# Nanobody variants against a DUF6894 domain-containing protein

The target is a DUF6894 domain-containing protein, and the sequence used here may represent one domain of it. Its binding site combines hydrophobic side chains from strands and helices with acidic residues, several of them in a loop.

Target sequence: MPRYFFNTRIGDELIVDPDGEDLRNPDRAWEVARQMILEVVKSEGTQPALLEAVIEVTDSDGEIVLEFPFTEALLDMPDQSATRH

Starting binder, a 123-residue nanobody (VHH): QLQLQESGPGLVKPSETLSLTCTVSGGSVSSRLYFWGWIRQPPGKGLEWIGHIFGSSYPNYNPSLENRVTISVDTSKNQFSLKLSSVTAADTAVYYCARSPVLRLDMLKADVRGQGTLVTVSS

Predicted structure:
Amino acid sequence: MPRYFFNTRIGDELIVDPDGEDLRNPDRAWEVARQMILEVVKSEGTQPALLEAVIEVTDSDGEIVLEFPFTEALLDMPDQSATRH
Amino acid sequence: QLQLQESGPGLVKPSETLSLTCTVSGGSVSSRLYFWGWIRQPPGKGLEWIGHIFGSSYPNYNPSLENRVTISVDTSKNQFSLKLSSVTAADTAVYYCARSPVLRLDMLKADVRGQGTLVTVSS
């Protein structure tokens, strides 16, 4: 299976995912990235600094296969006003 | 390399406030790519998440402790801190400060953790 790396960018800062995850194809990577964002937002809320983040998904060759802004995942959230705790 | 170091009193009297500081070196506590937090391990028990903070302003606390916990950041000293009020013997534990990436947040499996400091609650 191809390996995908879920890097996080906020402004000029970037965290590279050191491990990655073996996934069947880019559509699985899209779903994983979306779920990562939703889990963080459900736990932490929608503060502005968090909403500036973008996931950059790369393959094992370092090619960007997907860029996923945190705000894009929120378009379909059932309750974006949920209390953080 | 980024390092975290706990500091503070190792002995606290019952009903008083436990106060610990974590000093960040090799990186910035202001980085918005990480959550910064505290965990503890009571003697003979597993790790327990206490809480963490994002963006110096957005704490999230373990519900079982939230009435007694404050986590704050001092960006000028590159530190973050824990205050736990009204302590009892049950709060005796090894306390660790830790960092977790924004994605896949799990403070118990933090990407960087301090060496830990024992705090004993005793008369």
């Amino acid at each position: 299976m191809p390996r995908y790396f879920f890097n996080t960018r906020i402004g000029d800062e970037l965290i590279v995912d050191p491990d990655g995850e073996d996934l069947r194809n880019p559509d699985r990577a899209w779903e994983v990235a979306r779920q990562m964002i939703l889990e963080v937002v459900k736990s932490e809320g929608t503060q502005p600094a968090l909403l500036e983040a973008v996931i950059e998904v790369t393959d094992s060759d370092g090619e960007i296969v997907l860029e996923f802004p945190f705000t894009e995942a929120l378009l379909d959230m059932p309750d974006q006003s949920a209390t953080r705790h | 390399q980024l390092q975290l170091q706990e500091s503070g009193p190792g002995l606290v009297k019952p009903s008083e406030t436990l106060s610990l500081t974590c000093t960040v070196s090799g990186g910035s506590v202001s980085s918005r790519l990480y959550f910064w937090g505290w965990i503890r391990q009571p003697p003979g028990k597993g790790l327990e998440w206490i809480g963490h903070i994002f963006g110096s302003s957005y704490p999230n606390y373990n519900p079982s402790l939230e009435n007694r916990v404050t986590i704050s950041v001092d960006t000028s000293k590159n530190q973050f801190s824990l205050k736990l009020s009204s302590v009892t013997a049950a709060d005796t534990a090894v306390y660790y400060c830790a960092r977790s990436p924004v994605l896949r947040l799990d403070m118990l499996k933090a990407d960087v953790r301090g060496q830990g400091t024992l705090v004993t609650v005793s008369s």

All structures and outcomes described here are computed, and none has been tested experimentally. Numbering is sequential along each chain and follows no antibody scheme.

In the starting model, binder Leu103 in CDR3 rests against a largely hydrophobic patch formed by target Phe6, Thr8, Met36, Ile55 and Phe70. Binder Arg32 and Arg104 form salt bridges with target Glu52 and Glu21, respectively, while binder His52 and Asn60 hydrogen-bond to target Glu44. Each variant is made from the running best, initially this design, and compared with it.

## Tyr34Thr

Tyr34Thr in CDR1 underperforms the starting design in silico and is set aside. The tyrosine lies against target Ile15, a strand residue, whereas the variant cannot be placed reliably on the target. The smaller threonine may supply too little nonpolar contact in this background.

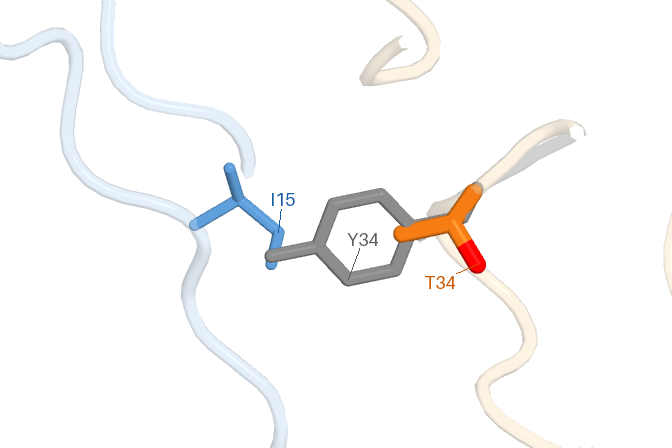
Binder Tyr34Thr beside target Ile15, with the old side chain in gray, the new one in orange and the target in blue. Dashes in these pictures mark polar contacts in a single prediction; a bond that most other predictions lack is treated as absent in the text.

## Leu103Asn

With Leu103Asn in CDR3, computed binding goes down, so leucine stays. The model finds no dependable pose for the variant. Asparagine is close to leucine in size, but its polar amide is probably a poor partner for target Phe6, Met36, Ile55 and Phe70, which cannot replace its hydrogen bonds to water.

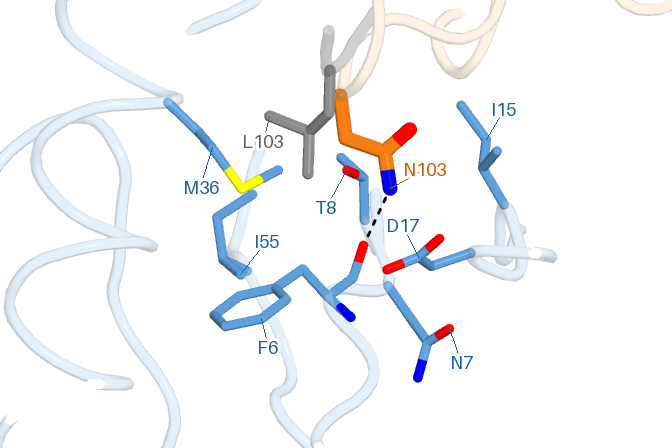
Binder Leu103Asn among target residues including Phe6, Thr8, Met36 and Ile55.

## Asn60Lys

The calculation disfavors Asn60Lys in CDR2, and it is dropped. The asparagine hydrogen-bonds to target Glu44 and the backbone of target Ser43; with lysine, the binding mode is uncertain. Although a positive charge might seem to suit Glu44, the short amide plausibly provides a geometry that the longer side chain cannot.

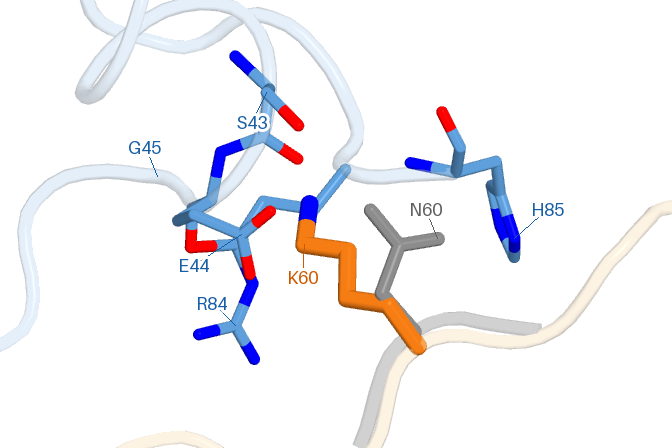
Binder Asn60Lys, laid onto the earlier design's pose, near target Ser43, Glu44 and Gly45.

## Asn60Thr + Leu103Tyr

Predicted binding is reduced by Asn60Thr + Leu103Tyr, leaving the starting design as the running best. No reliable pose emerges. Threonine may be too short for asparagine's bonds to target Ser43 and Glu44, and tyrosine brings bulk and a hydroxyl to the hydrophobic patch. Either mutation could be responsible.

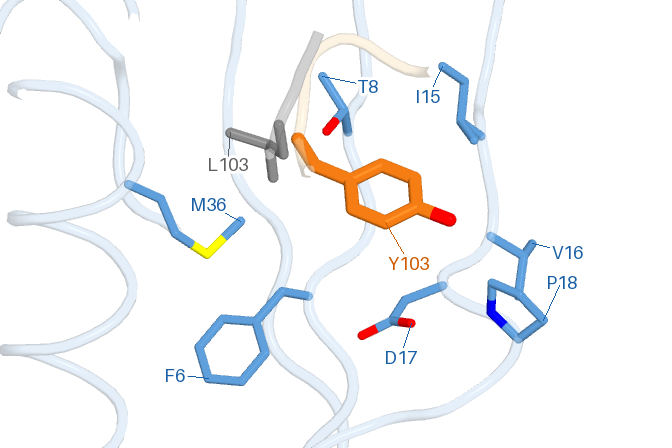
Binder Leu103Tyr with target residues including Phe6, Thr8, Ile15 and Met36.

## Leu33Gly + Ser57Gly

Leu33Gly + Ser57Gly outperforms the starting design in silico and becomes the running best. In CDR1, Leu33 contacts target Thr8, Ile10, Glu13, Leu14 and Ile15, while glycine only grazes Ile10, Glu13 and Ile15. Position 57 in CDR2 has no persistent target contact before or after.

Binder Arg32 gains a backbone hydrogen bond to target Glu13, although binder Phe35 and Arg104 lose their packing against target Val40 and Met36, respectively. Glycine may let CDR1 settle against the target strand, but the contributions of the two mutations cannot be separated.

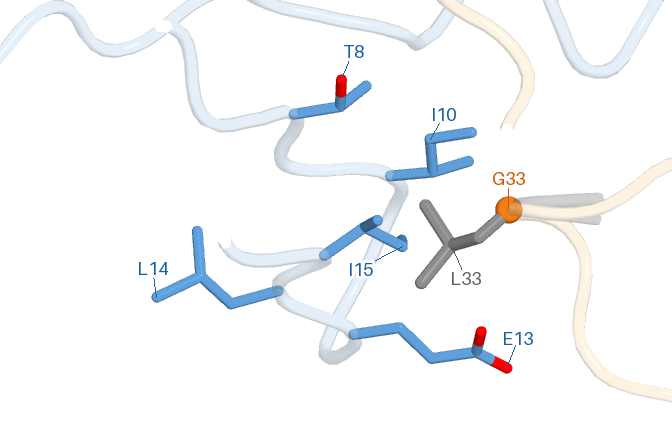
Binder Leu33Gly with target Thr8, Ile10, Glu13, Leu14 and Ile15.

## Leu103Phe + Arg104Tyr

Computed binding goes down with Leu103Phe + Arg104Tyr in CDR3, and neither is kept. In the running best, Leu103 occupies the hydrophobic patch and Arg104 forms salt bridges with target Asp17 and Glu21. The variant's placement is unresolved. Tyrosine lacks the charge for those bridges, and the rigid phenylalanine ring may fit less well than leucine.

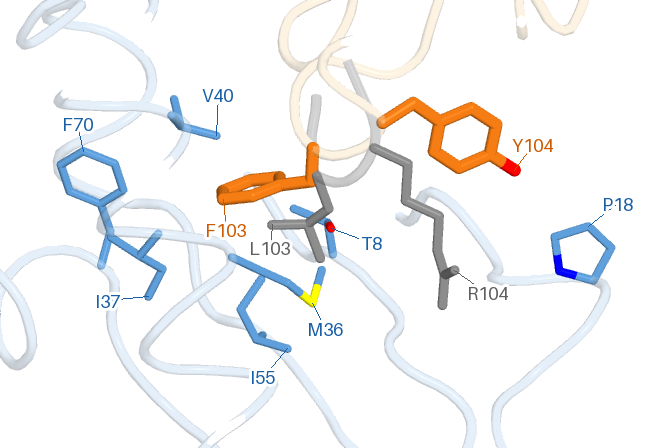
Binder Leu103Phe + Arg104Tyr with target residues including Pro18, Met36, Ile55 and Phe70.

## Tyr34Arg

Tyr34Arg is strongly disfavored by the calculation and is discarded. Tyrosine's contact with target Ile15 gives way to a complex with no well-defined arrangement. A long, charged side chain is probably ill suited to this nonpolar neighbor.

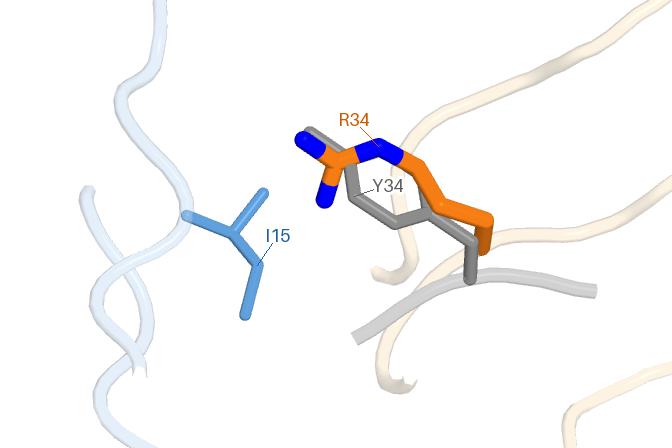
Binder Tyr34Arg next to target Ile15.

## Phe54Leu + Leu105Pro

Predicted binding is improved by Phe54Leu + Leu105Pro, and both are carried forward. In CDR2, Phe54 touches target Gln47, Ala49 and Leu50, whereas leucine retains only Gln47. In CDR3, position 105 exchanges target Glu44 for Val40, and binder Val102 gains contact with target Leu50.

Proline restricts the backbone and may hold CDR3 in a shape that suits these nonpolar partners, although this variant isolates neither mutation.

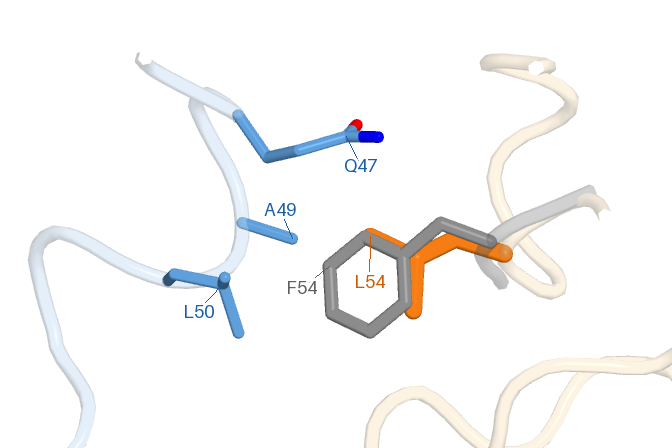
Binder Phe54Leu with target Gln47, Ala49 and Leu50.

## Ser31Ala

Ser31Ala in CDR1 underperforms in silico, so serine remains. Its hydrogen bond to target Glu13 disappears, and alanine makes no lasting contact. Elsewhere, binder Pro101 gains target Ile15 and binder Tyr58 loses target Pro48. The simplest inference is that the serine hydroxyl is a useful partner for the glutamate.

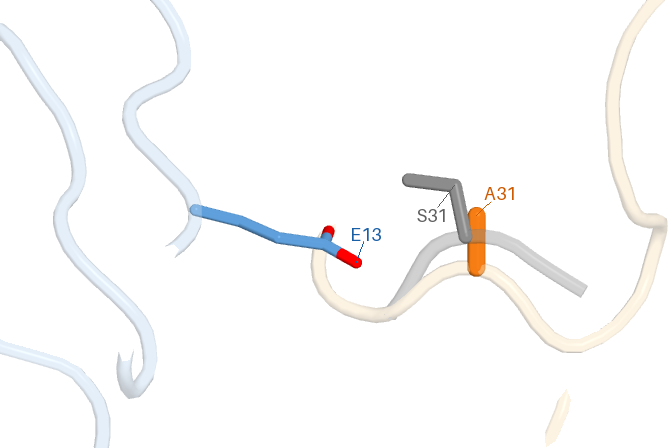
Binder Ser31Ala beside target Glu13.

## His52Asn + Tyr58Leu

With His52Asn + Tyr58Leu in CDR2, computed binding goes down sharply, and the pair is rejected. Histidine both hydrogen-bonds to and lies against target Glu44, while asparagine holds no stable contact. Tyrosine rests on target Gln47 and Pro48, but leucine only brushes Glu44 and Gln47.

The binder also shifts. Its Arg32 gains target Ala49 but loses the backbone bond to Glu13, its Leu54 moves from target Gln47 to Glu44, its Ser56 bonds to target Gln47, and its Val102 leaves target Leu50. The new contacts apparently fail to compensate for the old.

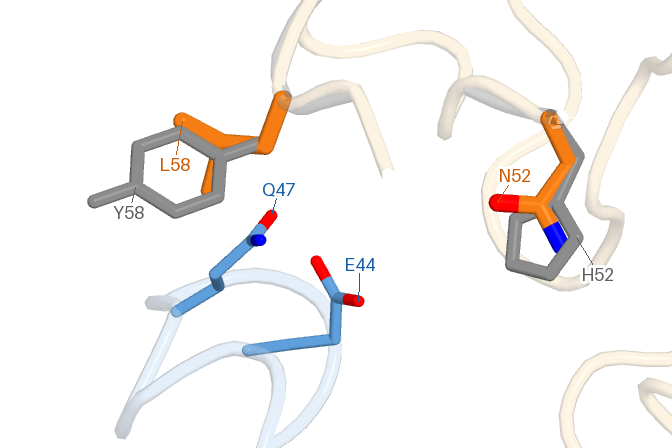
Binder His52Asn + Tyr58Leu with target Glu44 and Gln47, the old binder laid onto the new pose.

## Tyr34Arg in the Phe54Leu + Leu105Pro background

Tyr34Arg again greatly reduces predicted binding and is not retained. Tyrosine still touches target Ile15 in the running best, and the arginine variant again lacks a trustworthy pose. The repetition suggests a mismatch that the changes in CDR2 and CDR3 do not relieve.

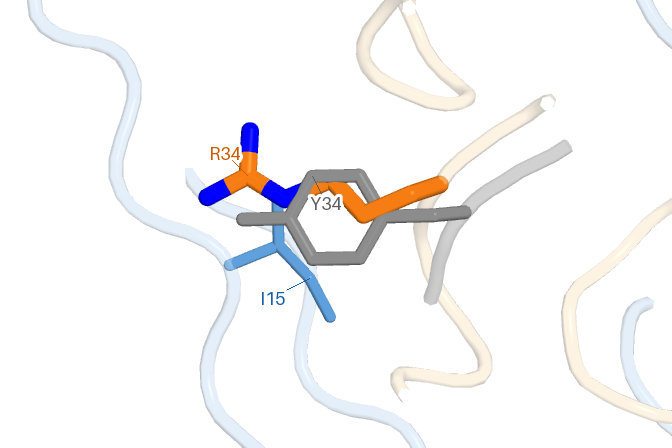
Binder Tyr34Arg and target Ile15.

## Pro105Gly

The calculation disfavors Pro105Gly, and proline stays. Glycine gives up proline's contact with target Val40 and finds no regular partner, although binder Pro101 picks up target Ile15. Both the lost nonpolar surface and a more flexible CDR3 could contribute.

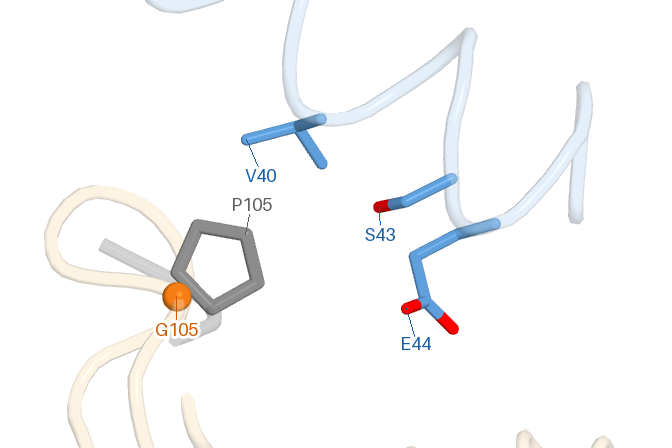
Binder Pro105Gly near target Val40, Ser43 and Glu44.

## Trp36Leu + Val102Pro

Trp36Leu + Val102Pro underperforms by a wide margin in silico and is dropped. Beforehand, Val102 in CDR3 contacts target Leu50, while Trp36 in CDR1 has no consistent target contact; afterward, the binder cannot be positioned with confidence. The tryptophan may support the nanobody's own fold, and proline may distort the backbone beside binder Leu103.

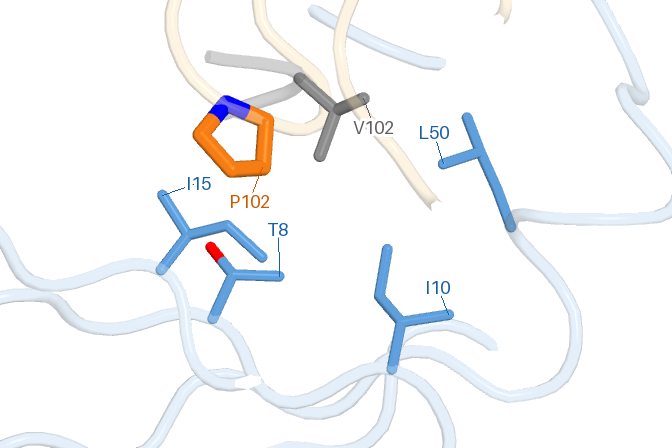
Binder Val102Pro, laid onto the earlier design's pose, with target Thr8, Ile10, Ile15 and Leu50.

## Phe35Ser + Val102Ala

Predicted binding is greatly reduced by Phe35Ser + Val102Ala, so the running best stands. Phe35 in CDR1 lies against target Glu44 and Val102 against target Leu50, but the variant has no settled pose. Both mutations remove nonpolar bulk and may leave gaps at the interface, with the share of each unknown.

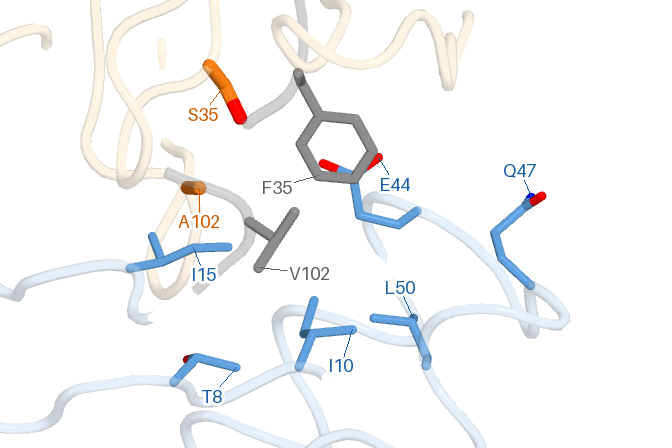
Binder Phe35Ser + Val102Ala with target residues including Thr8, Glu44 and Leu50.

## Tyr34Thr in the Leu33Gly + Phe54Leu + Ser57Gly + Leu105Pro background

This time Tyr34Thr is favored by the calculation and joins the running best. Threonine only skims target Ile15, tyrosine's partner, but binder Pro101 now meets target Ile15 and Pro18, and binder Arg32 reaches target Ala49. Binder His52, Leu54 and Tyr58 lose their packing against target Glu44, Gln47 and Pro48, respectively.

Because the same mutation is disfavored in the starting design, its effect depends on the background. The intervening mutations may allow CDR3 to use the room that tyrosine vacates.

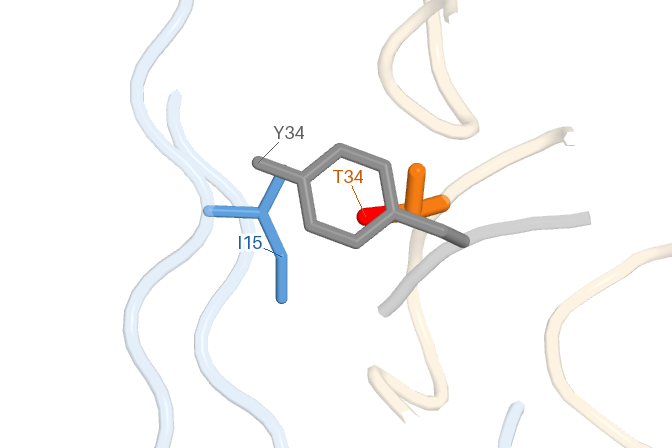
Binder Tyr34Thr next to target Ile15.

## Arg32Lys + Arg104Lys

Computed binding goes down steeply with Arg32Lys + Arg104Lys, and both arginines are kept. Lys32 preserves the contacts with target Ile10, Glu13 and Glu52 but loses Ala49. Arg104 forms salt bridges with target Asp17 and Glu21, lies along Glu21 and hydrogen-bonds to the Gly20 backbone, whereas lysine pairs only with Asp17 and Asp19.

Binder Pro101 also loses target Ile15 and Pro18, and contact with target Val40 passes from binder Val102 to Pro105. Charge alone appears insufficient: arginine's broad guanidinium group can span acceptors that lysine's compact amine may not.

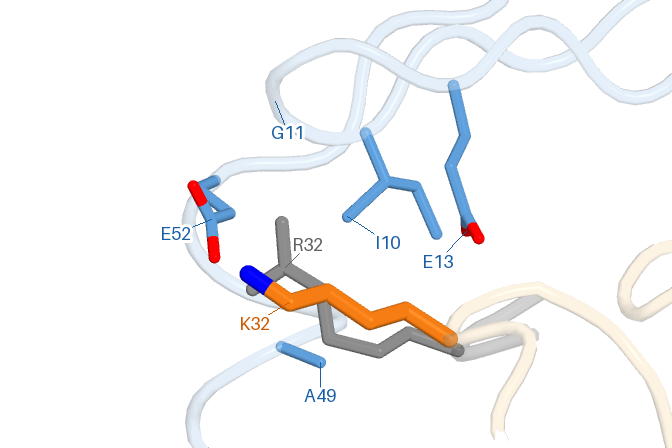
Binder Arg32Lys with target Ile10, Gly11, Glu13, Ala49 and Glu52.

## Tyr58Lys

Computed binding goes up with Tyr58Lys in CDR2, making this variant the running best. Tyrosine touches target Gln47, lysine has no sustained contact, and binder Pro101 and Val102 lose target Ile15 and Val40, respectively. The contacts do not explain the gain. Longer-range attraction to the acidic target is one possibility.

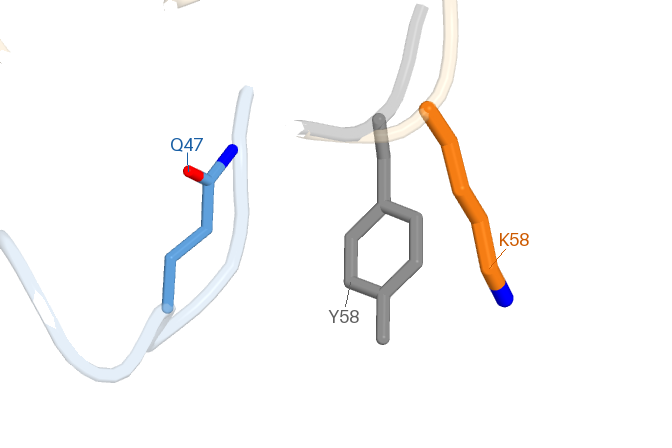
Binder Tyr58Lys near target Gln47.

## Pro101Thr + Val102Ile

The calculation strongly disfavors Pro101Thr + Val102Ile in CDR3, and the pair is not adopted. Position 101 trades target Pro18 for Ile15, while isoleucine adds target Val40 and Leu50 to valine's contact with Thr8. Binder Arg32 gains a hydrogen bond to the target Ile10 backbone, but binder Leu54 loses target Glu44 and Leu50. The added contacts may be outweighed by a less constrained loop or by displacement of Leu54.

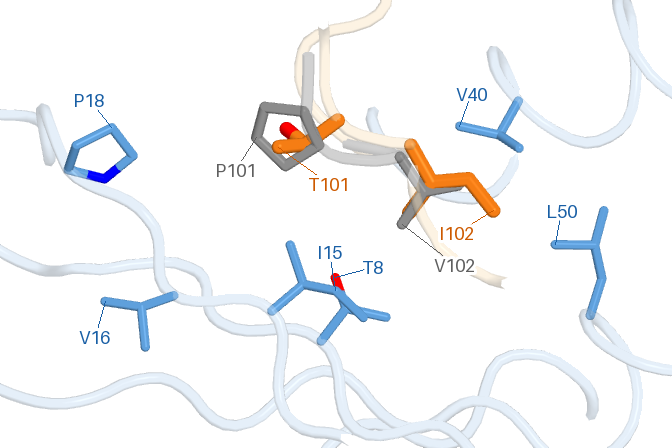
Binder Pro101Thr + Val102Ile with target residues including Thr8, Ile15, Pro18, Val40 and Leu50.

## The final design and what the predictions favor

The best design overall carries Leu33Gly + Tyr34Thr + Phe54Leu + Ser57Gly + Tyr58Lys + Leu105Pro. It far outperforms the starting design in silico, and its interface is predicted with confidence.

Final sequence: QLQLQESGPGLVKPSETLSLTCTVSGGSVSSRGTFWGWIRQPPGKGLEWIGHILGSGKPNYNPSLENRVTISVDTSKNQFSLKLSSVTAADTAVYYCARSPVLRPDMLKADVRGQGTLVTVSS

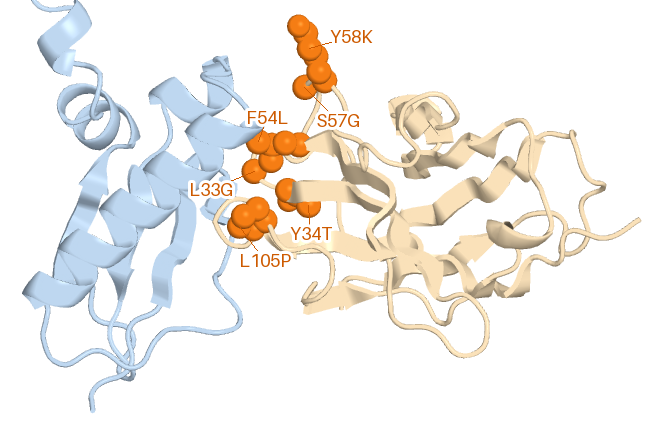
The final complex, with the target in pale blue, the binder in pale orange and side chains that differ from the start as orange spheres.

The predictions favor a binder that joins a hydrophobic anchor to well-placed partners for the target's acidic residues. The anchor is leucine at binder position 103, against target Phe6, Met36, Ile55 and Phe70. Asparagine is disfavored there, as are the paired mutations that introduce an aromatic ring. Around it, compact nonpolar Pro101, Val102 and Pro105 appear to shape CDR3, although positions 101 and 102 are varied only within pairs.

Among the polar contacts, binder Arg32 pairs with target Glu52, and binder Arg104 with target Asp17, Asp19 and Glu21; replacing both with lysine is strongly disfavored. Target Glu13 is best served by a hydroxyl at binder position 31. Target Glu44 takes hydrogen bonds from binder His52 and Asn60, with nonpolar cover from binder Phe35 and Leu54.

The favored design has small residues at binder positions 33 and 34, though threonine at 34 helps only in the later background. Added positive charge also depends on location: the predictions favor lysine at position 58, which holds no steady contact, but argue against lysine in place of the hydrogen-bonding Asn60 and against arginine at position 34 beside target Ile15.